A site that mixes strand backbone, acidic side chains and small hydrophobic patches poses an awkward chemical problem: a binder must cover the greasy parts without burying polar groups unpaired. Here the site belonged to a bacterial DUF7710 domain-containing protein, and the binder was an antibody Fv. Every structure and outcome below reflects a prediction of the interface, not a laboratory measurement.

Target: MIKVNMEEIWVFNGAMARFPSGIFFSLDNAKDWIKENRLTGVLTKYPVNKGVYDWAIENNFFCAIEDKHKTPSFIGGFTCASMEHLHFEDGVED

Starting antibody: VH: QVQLVQSGAEVKKPGASVKVSCKAFGYTSLKALIHWVRQAPGQGLEWVGWIDIGNGMINYAQKFQGRVTMTRDTSISTAYMELSRLRSDDTAVYYCARSPNIRMKRLIWGQGTMVTVSS VL: DIQMTQSPSSVSASVGDRVTIACRASESISNYLNWYQQRPGKAPQLLIYAASNLQSGVPSRFSGSGSGTDFTLTINSLQPEDFATYYCQQNYNNTLTFGGGTKLEIK

Computed backbone of the complex, before any changes:
Amino acid sequence: MIKVNMEEIWVFNGAMARFPSGIFFSLDNAKDWIKENRLTGVLTKYPVNKGVYDWAIENNFFCAIEDKHKTPSFIGGFTCASMEHLHFEDGVED
Amino acid sequence: QVQLVQSGAEVKKPGASVKVSCKAFGYTSLKALIHWVRQAPGQGLEWVGWIDIGNGMINYAQKFQGRVTMTRDTSISTAYMELSRLRSDDTAVYYCARSPNIRMKRLIWGQGTMVTVSS
Amino acid sequence: DIQMTQSPSSVSASVGDRVTIACRASESISNYLNWYQQRPGKAPQLLIYAASNLQSGVPSRFSGSGSGTDFTLTINSLQPEDFATYYCQQNYNNTLTFGGGTKLEIK
Repeated sequence: MIKVNMEEIWVFNGAMARFPSGIFFSLDNAKDWIKENRLTGVLTKYPVNKGVYDWAIENNFFCAIEDKHKTPSFIGGFTCASMEHLHFEDGVED
Repeated sequence: QVQLVQSGAEVKKPGASVKVSCKAFGYTSLKALIHWVRQAPGQGLEWVGWIDIGNGMINYAQKFQGRVTMTRDTSISTAYMELSRLRSDDTAVYYCARSPNIRMKRLIWGQGTMVTVSS
Repeated sequence: DIQMTQSPSSVSASVGDRVTIACRASESISNYLNWYQQRPGKAPQLLIYAASNLQSGVPSRFSGSGSGTDFTLTINSLQPEDFATYYCQQNYNNTLTFGGGTKLEIK
């Protein structure tokens, strides 16, 4: 039985893509899929059942100081360099 | 691989401001920090600060707090560093740098921008 | 701020020599220590990341070791192109601090 960590997932966003194209519980499966298809993009570890904005604040990776930081568009579009992520080019990890 | 290309050399008088740009070429994600580092002639490397490209959060070295402003324009993959109230000891080559892999903490560097402050 | 102390500040050596450069952090930085080579008029180039990992394209005569507070860059069998300035750099908390540099000169 493979034990799955339901608290974290890996999400792939292709270069220039507006939407993710793959969601994986296994980093190795994600890497294999990216390599097999020679994909360019970023693979990011996301918290589950928690927005990235909230996750970043709780972990002290971001402080919402200005009013613009609390707007729906900012929260909905939020990302953070402290999220664990891997860059790929032509299926090869940077 | 990502390449960082910086704006050209600047000559400024004391009291002026300078704004240096750093454009990223190749695939880049918004999950990146852009660091700024300077090097005065004959001196070592000095960290100025960073900006988180995805959310605009900044962290400036204490020495530069109040004089430096870092911004970015994600639509053109460009980061900026502005240094105000220039003095002769701000004469330096200014580099931008980013990490393509947060787990490894590696940096890719721009070519540098010479800023000369003289009367 | 984490301070990085690098020694020696300069070293004179001949082609074929083995050189060792030391770097000490003011507090533990785990293995978040990079080594750079800088030639005159050029941007720093990464040699070693995470204390001991050789960057792609860097000759195997370069090696790094250490963790915590004490780190070492070793260059085995120096080549003419190795005469440059070397910097250690910590990135433990994403505030970058550099050592003062070590200038490696031809004897």

Numbering is sequential along each chain, and "heavy" marks the antibody's heavy-chain residues. Each candidate was compared with the template, the best design up to that point.

## Candidate 1: heavy 101 and 102

Changing heavy asparagine 101 to glycine and isoleucine 102 to threonine gave a predicted gain. Ile102 had lacked a consistent partner, whereas Thr102 lay against target Glu84 and His85 and hydrogen-bonded to the latter's backbone, partly through its own. Position 101 only grazed the target either way, so threonine was the likelier contributor. Both replacements entered the template.

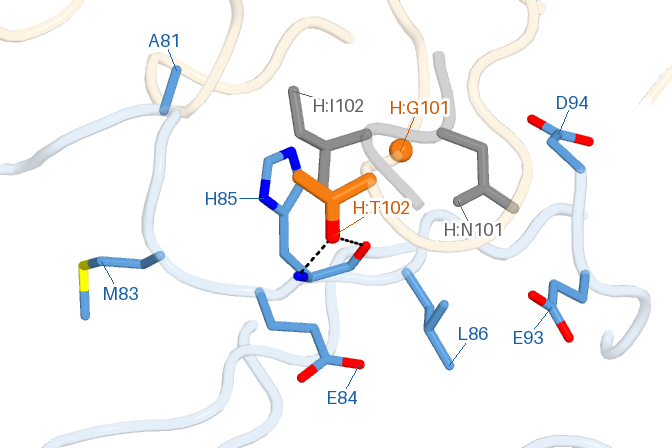
Heavy Asn101 to Gly and Ile102 to Thr near target Glu84 and His85, with old side chains gray, new ones orange and target residues blue. The close-ups each come from a single predicted structure, whose polar contacts are dashed; the text follows the consensus of the predictions, so the two can differ.

## Candidate 2: heavy 101 and 107

Heavy glycine 101 to asparagine, with leucine 107 to tyrosine, ranked higher. Where glycine had brushed target His85, the restored asparagine met target Leu86 and hydrogen-bonded to the backbones of His87 and Asp94. Neither residue at heavy 107 made lasting contact, which suggests asparagine mattered more. Both were carried forward.

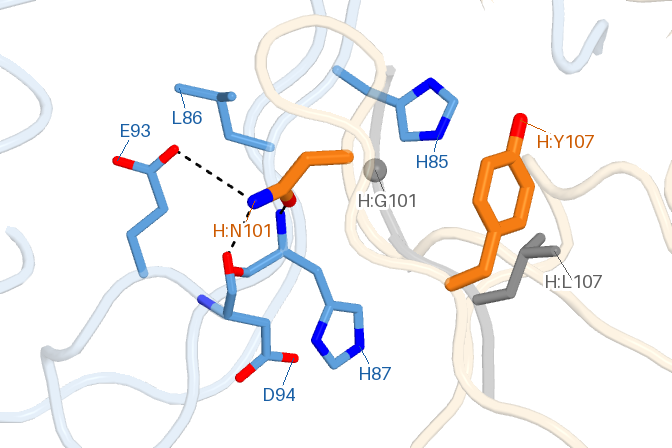
Heavy Gly101 to Asn and Leu107 to Tyr, with target Leu86, His87 and Asp94.

## Candidate 3: heavy 54 and 101

Heavy glycine 54 to glutamate plus asparagine 101 to arginine ranked far lower. Gly54 had skimmed target Thr79, and Asn101 had bonded to target backbone. Long, charged side chains may have fitted poorly, but there was no reliable pose to inspect.

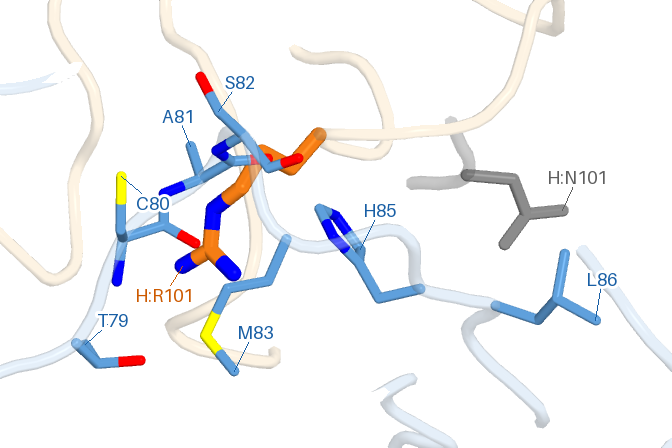
Heavy Asn101 to Arg, laid onto the template's pose, near target His85 and Leu86.

## Candidate 4: heavy 33 and 101

Pairing heavy leucine 33 to alanine with asparagine 101 to glycine was predicted to be harmful. Alanine scarcely reached target Ala81, which leucine had covered, and glycine gave up asparagine's hydrogen bonds. Either truncation could have been responsible.

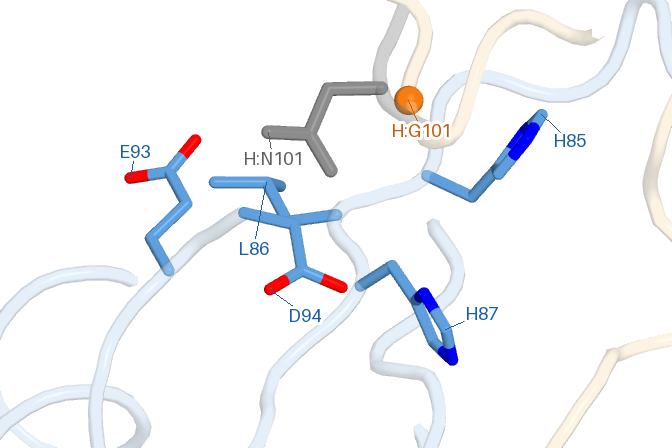
Heavy Asn101 to Gly beside target Leu86, His87 and Asp94.

## Candidate 5: heavy 52 and 106

Heavy aspartate 52 to asparagine and arginine 106 to glycine brought a large predicted loss. The original residues had hydrogen-bonded to the target backbone at Ala81 and Asp94, respectively. This candidate could not be placed with confidence, leaving the cause open.

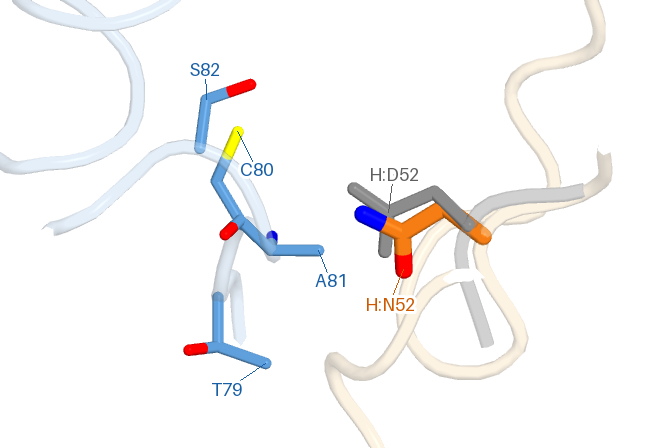
Heavy Asp52 to Asn, laid onto the template's pose, beside target Ala81.

## Candidate 6: heavy 33 and 52

With heavy leucine 33 to isoleucine and aspartate 52 to glutamate, the antibody was predicted to bind more weakly. Both positions kept their contacts with target Ala81, while heavy Lys31 switched its hydrogen bond from target Thr79 to Thr44. These contacts did not clearly explain the loss.

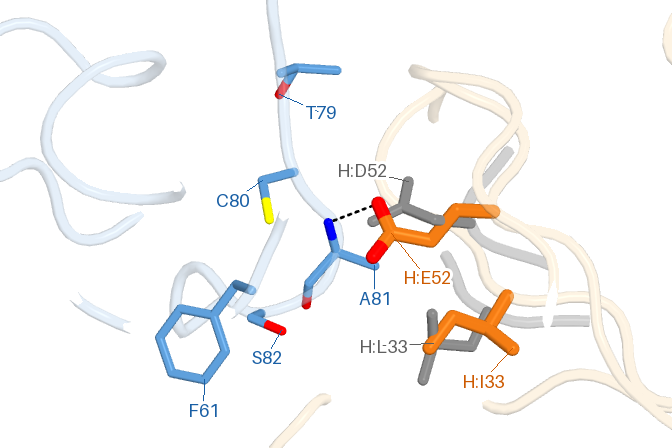
Heavy Leu33 to Ile and Asp52 to Glu around target Thr79 and Ala81.

## Candidate 7: heavy 52 and 100

Heavy aspartate 52 to serine, alongside proline 100 to methionine, ranked much lower. Aspartate had held target Ala81, and proline had rested on target His87 and Asp94. No dependable arrangement emerged, so neither replacement could be singled out.

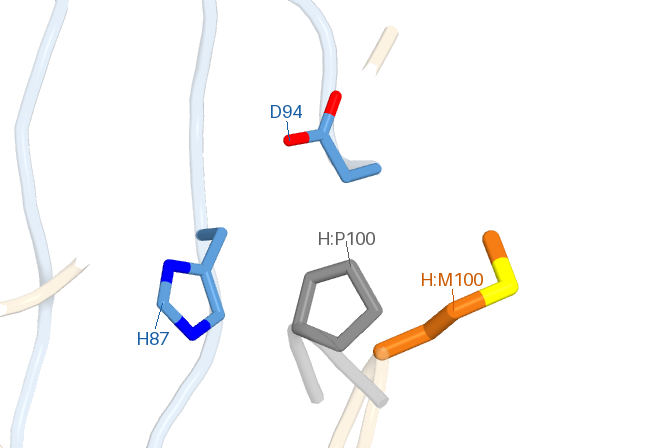
Heavy Pro100 to Met with target His87 and Asp94.

## Candidate 8: heavy 57 and 103

The combination of heavy methionine 57 to valine and arginine 103 to tyrosine was predicted to bind far worse. Methionine had touched target Phe62, and arginine had formed a salt bridge with target Glu84. Lost reach and lost charge are plausible causes, though the new pose was too uncertain to tell.

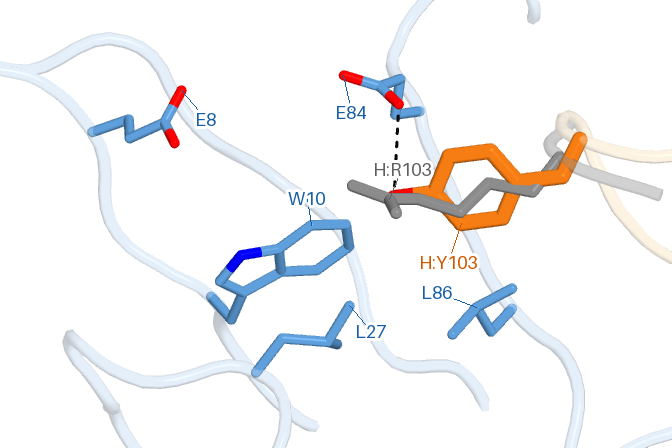
Heavy Arg103 to Tyr near target Trp10, Glu84 and Leu86.

## Candidate 9: heavy 100 and 101

Heavy proline 100 to isoleucine with asparagine 101 to glycine was predicted to be harmless, ranking about level. Isoleucine preserved proline's packing against target His87 and Asp94, while glycine lost asparagine's hydrogen bonds. Isoleucine may have compensated, but the contacts did not show how. The template stayed unchanged.

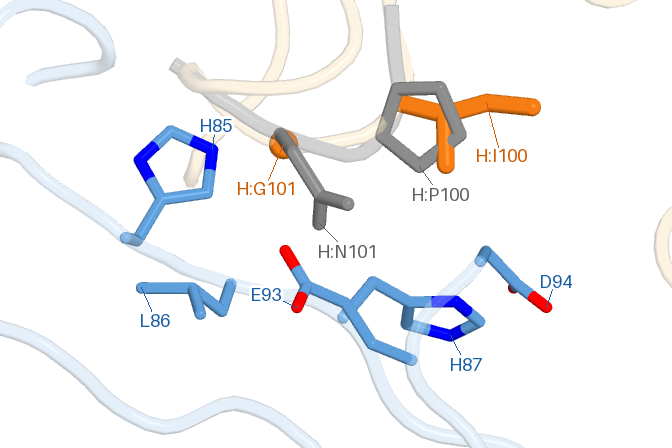
Heavy Pro100 to Ile and Asn101 to Gly beside target His85, His87 and Asp94.

## Candidate 10: heavy 103

On its own, heavy arginine 103 to isoleucine ranked lower. Isoleucine still touched target Leu86 but lost the packing and salt bridge with Glu84. Hydrophobic contact alone apparently could not replace a long side chain with a positive tip.

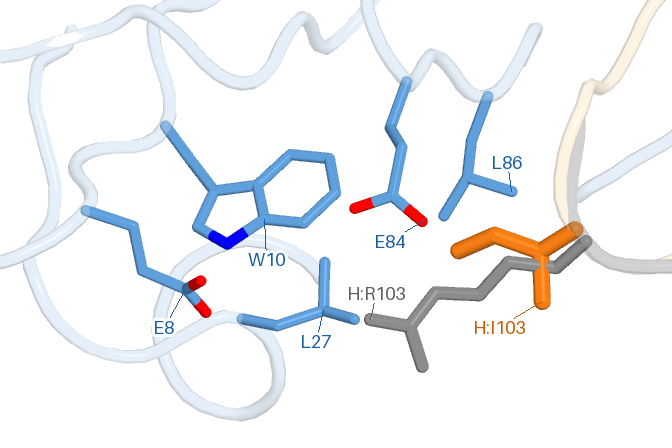
Heavy Arg103 to Ile beside target Glu84 and Leu86.

## Candidate 11: heavy 102

Heavy threonine 102 to lysine was predicted to be very harmful. Lysine settled against target Ser82, abandoning threonine's contacts with Glu84 and His85, and heavy Pro100 and Asn101 lost packing too. The longer side chain probably pushed the loop off the target strand.

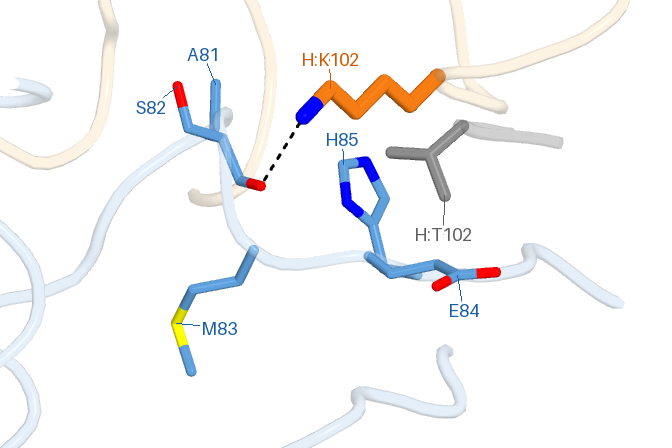
Heavy Thr102 to Lys near target Ser82, Glu84 and His85.

## Candidate 12: heavy 100 and 102

Heavy proline 100 to leucine and threonine 102 to valine produced a predicted loss. Leucine left target Asp94 and only grazed His87. Valine, shaped like threonine but lacking its hydroxyl, touched target His85 without hydrogen-bonding, and heavy Asn101 lost its bonds as well. The hydroxyl may matter, although this pair did not isolate it.

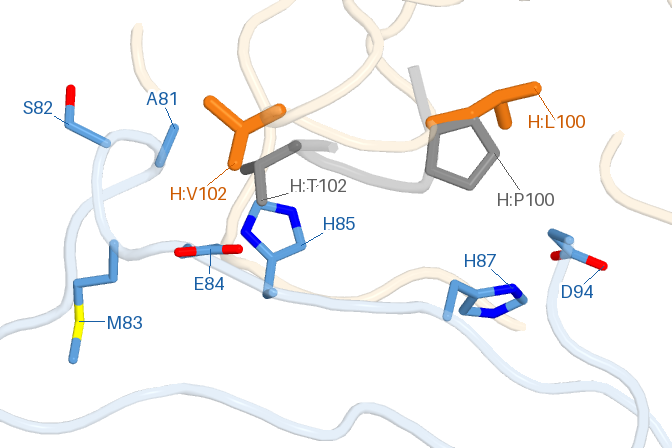
Heavy Pro100 to Leu and Thr102 to Val with target His85, His87 and Asp94.

## Candidate 13: heavy 55

Changing heavy asparagine 55 to phenylalanine ranked far lower. The ring reached target Phe74 and Gly77 and stayed against Phe78, but lost Phe62 and the hydrogen bond to the Thr79 backbone. Heavy Asn101 also lost its hydrogen bonds. New aromatic packing seemed a poor trade for polar anchoring.

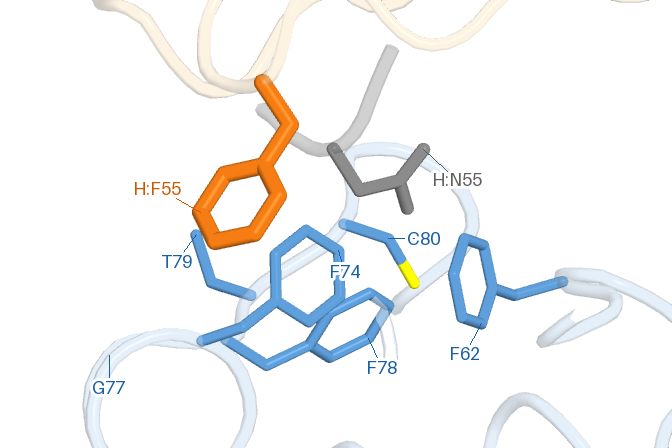
Heavy Asn55 to Phe among target Phe62, Phe74, Phe78 and Thr79.

## Candidate 14: heavy 101

Heavy asparagine 101 to serine meant a large predicted loss. Serine touched target His85 instead of Leu86, His87 and Asp94, and heavy Pro100 lost its packing, though heavy Lys105 gained a salt bridge to target Glu93. Since glycine was tolerated in candidate 9, a shifted loop may explain more than shortness alone.

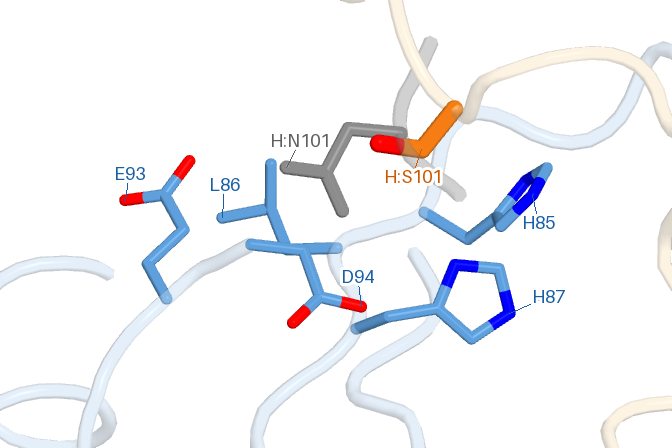
Heavy Asn101 to Ser near target His85, His87 and Asp94.

## Candidate 15: heavy 101

With heavy asparagine 101 to histidine, the antibody was predicted to bind much more weakly. Histidine kept target Leu86 and Asp94 but hydrogen-bonded to Glu93 in place of His87. Heavy Thr102 lost its backbone pairing with target His85, suggesting that the ring disturbed its neighbor.

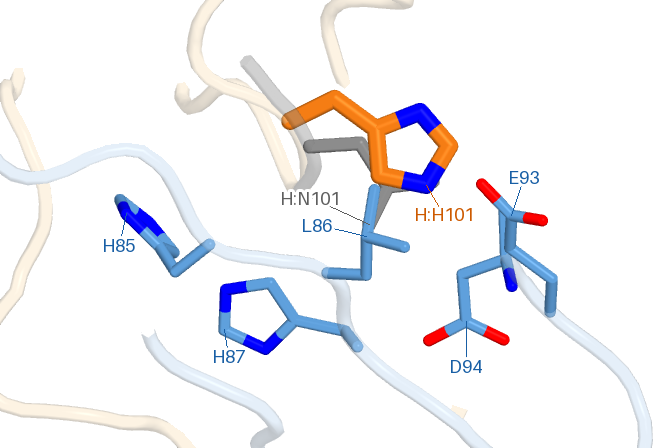
Heavy Asn101 to His beside target Leu86, Glu93 and Asp94.

## Candidate 16: heavy 31

Heavy lysine 31 to leucine was predicted to be helpful. Leucine surrendered lysine's hydrogen bond to target Thr79, retained the contacts with Thr44 and His85, and added packing against Val42 and Cys80. Those nonpolar neighbors probably suited a hydrocarbon better than a charge. This became the template.

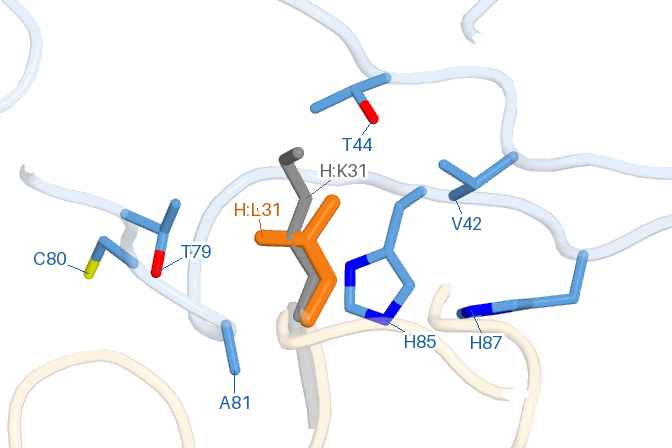
Heavy Lys31 to Leu among target Val42, Thr44, Cys80 and His85.

## Candidate 17: heavy 27 and 55

Heavy tyrosine 27 to leucine plus asparagine 55 to arginine ranked far lower. Leucine lost tyrosine's hold on target Ala15, Thr40, Gly41 and His87. Arginine exchanged target Phe62, Phe78 and Thr79 for a hydrogen bond to the Gly77 backbone. Other hydrogen bonds to target His87 vanished too, and either replacement could have contributed.

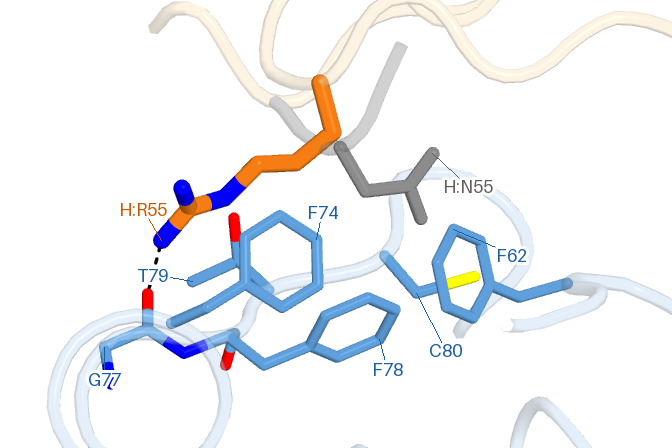
Heavy Asn55 to Arg near target Phe62, Gly77 and Phe78.

## What the predictions favor

Candidate 16 was the best overall, ranking far higher than the start with a confidently predicted interface. It differed from the start at heavy Leu31, Thr102 and Tyr107, and its light chain was unchanged.

Final antibody: VH: QVQLVQSGAEVKKPGASVKVSCKAFGYTSLLALIHWVRQAPGQGLEWVGWIDIGNGMINYAQKFQGRVTMTRDTSISTAYMELSRLRSDDTAVYYCARSPNTRMKRYIWGQGTMVTVSS VL: DIQMTQSPSSVSASVGDRVTIACRASESISNYLNWYQQRPGKAPQLLIYAASNLQSGVPSRFSGSGSGTDFTLTINSLQPEDFATYYCQQNYNNTLTFGGGTKLEIK

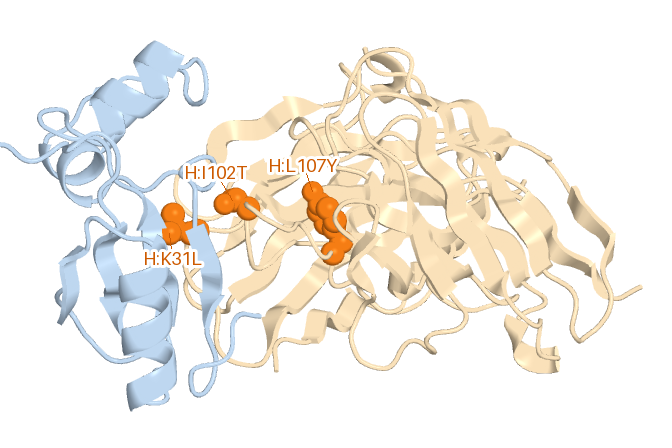
The final complex, with the target pale blue, the binder pale orange and side chains that differ from the start as orange spheres.

The predictions favor compact polar residues that hydrogen-bond to this target's backbone: heavy Thr102 at target His85, heavy Asn101 at target His87 and Asp94, and heavy Asn55 at target Thr79. Around them, they favor a hydrophobic leucine at heavy 31 against target Val42 and Cys80, and a positive arginine at heavy 103 for target Glu84. Heavy Tyr27, Leu33, Met57 and Pro100 supplied packing, and Asp52 and Arg106 further hydrogen bonds, though these were only ever replaced in pairs.

The choices to avoid are phenylalanine at heavy 55, serine or histidine at 101, lysine at 102 and isoleucine at 103. New packing was favored where the existing hydrogen bonds to the target's backbone survived.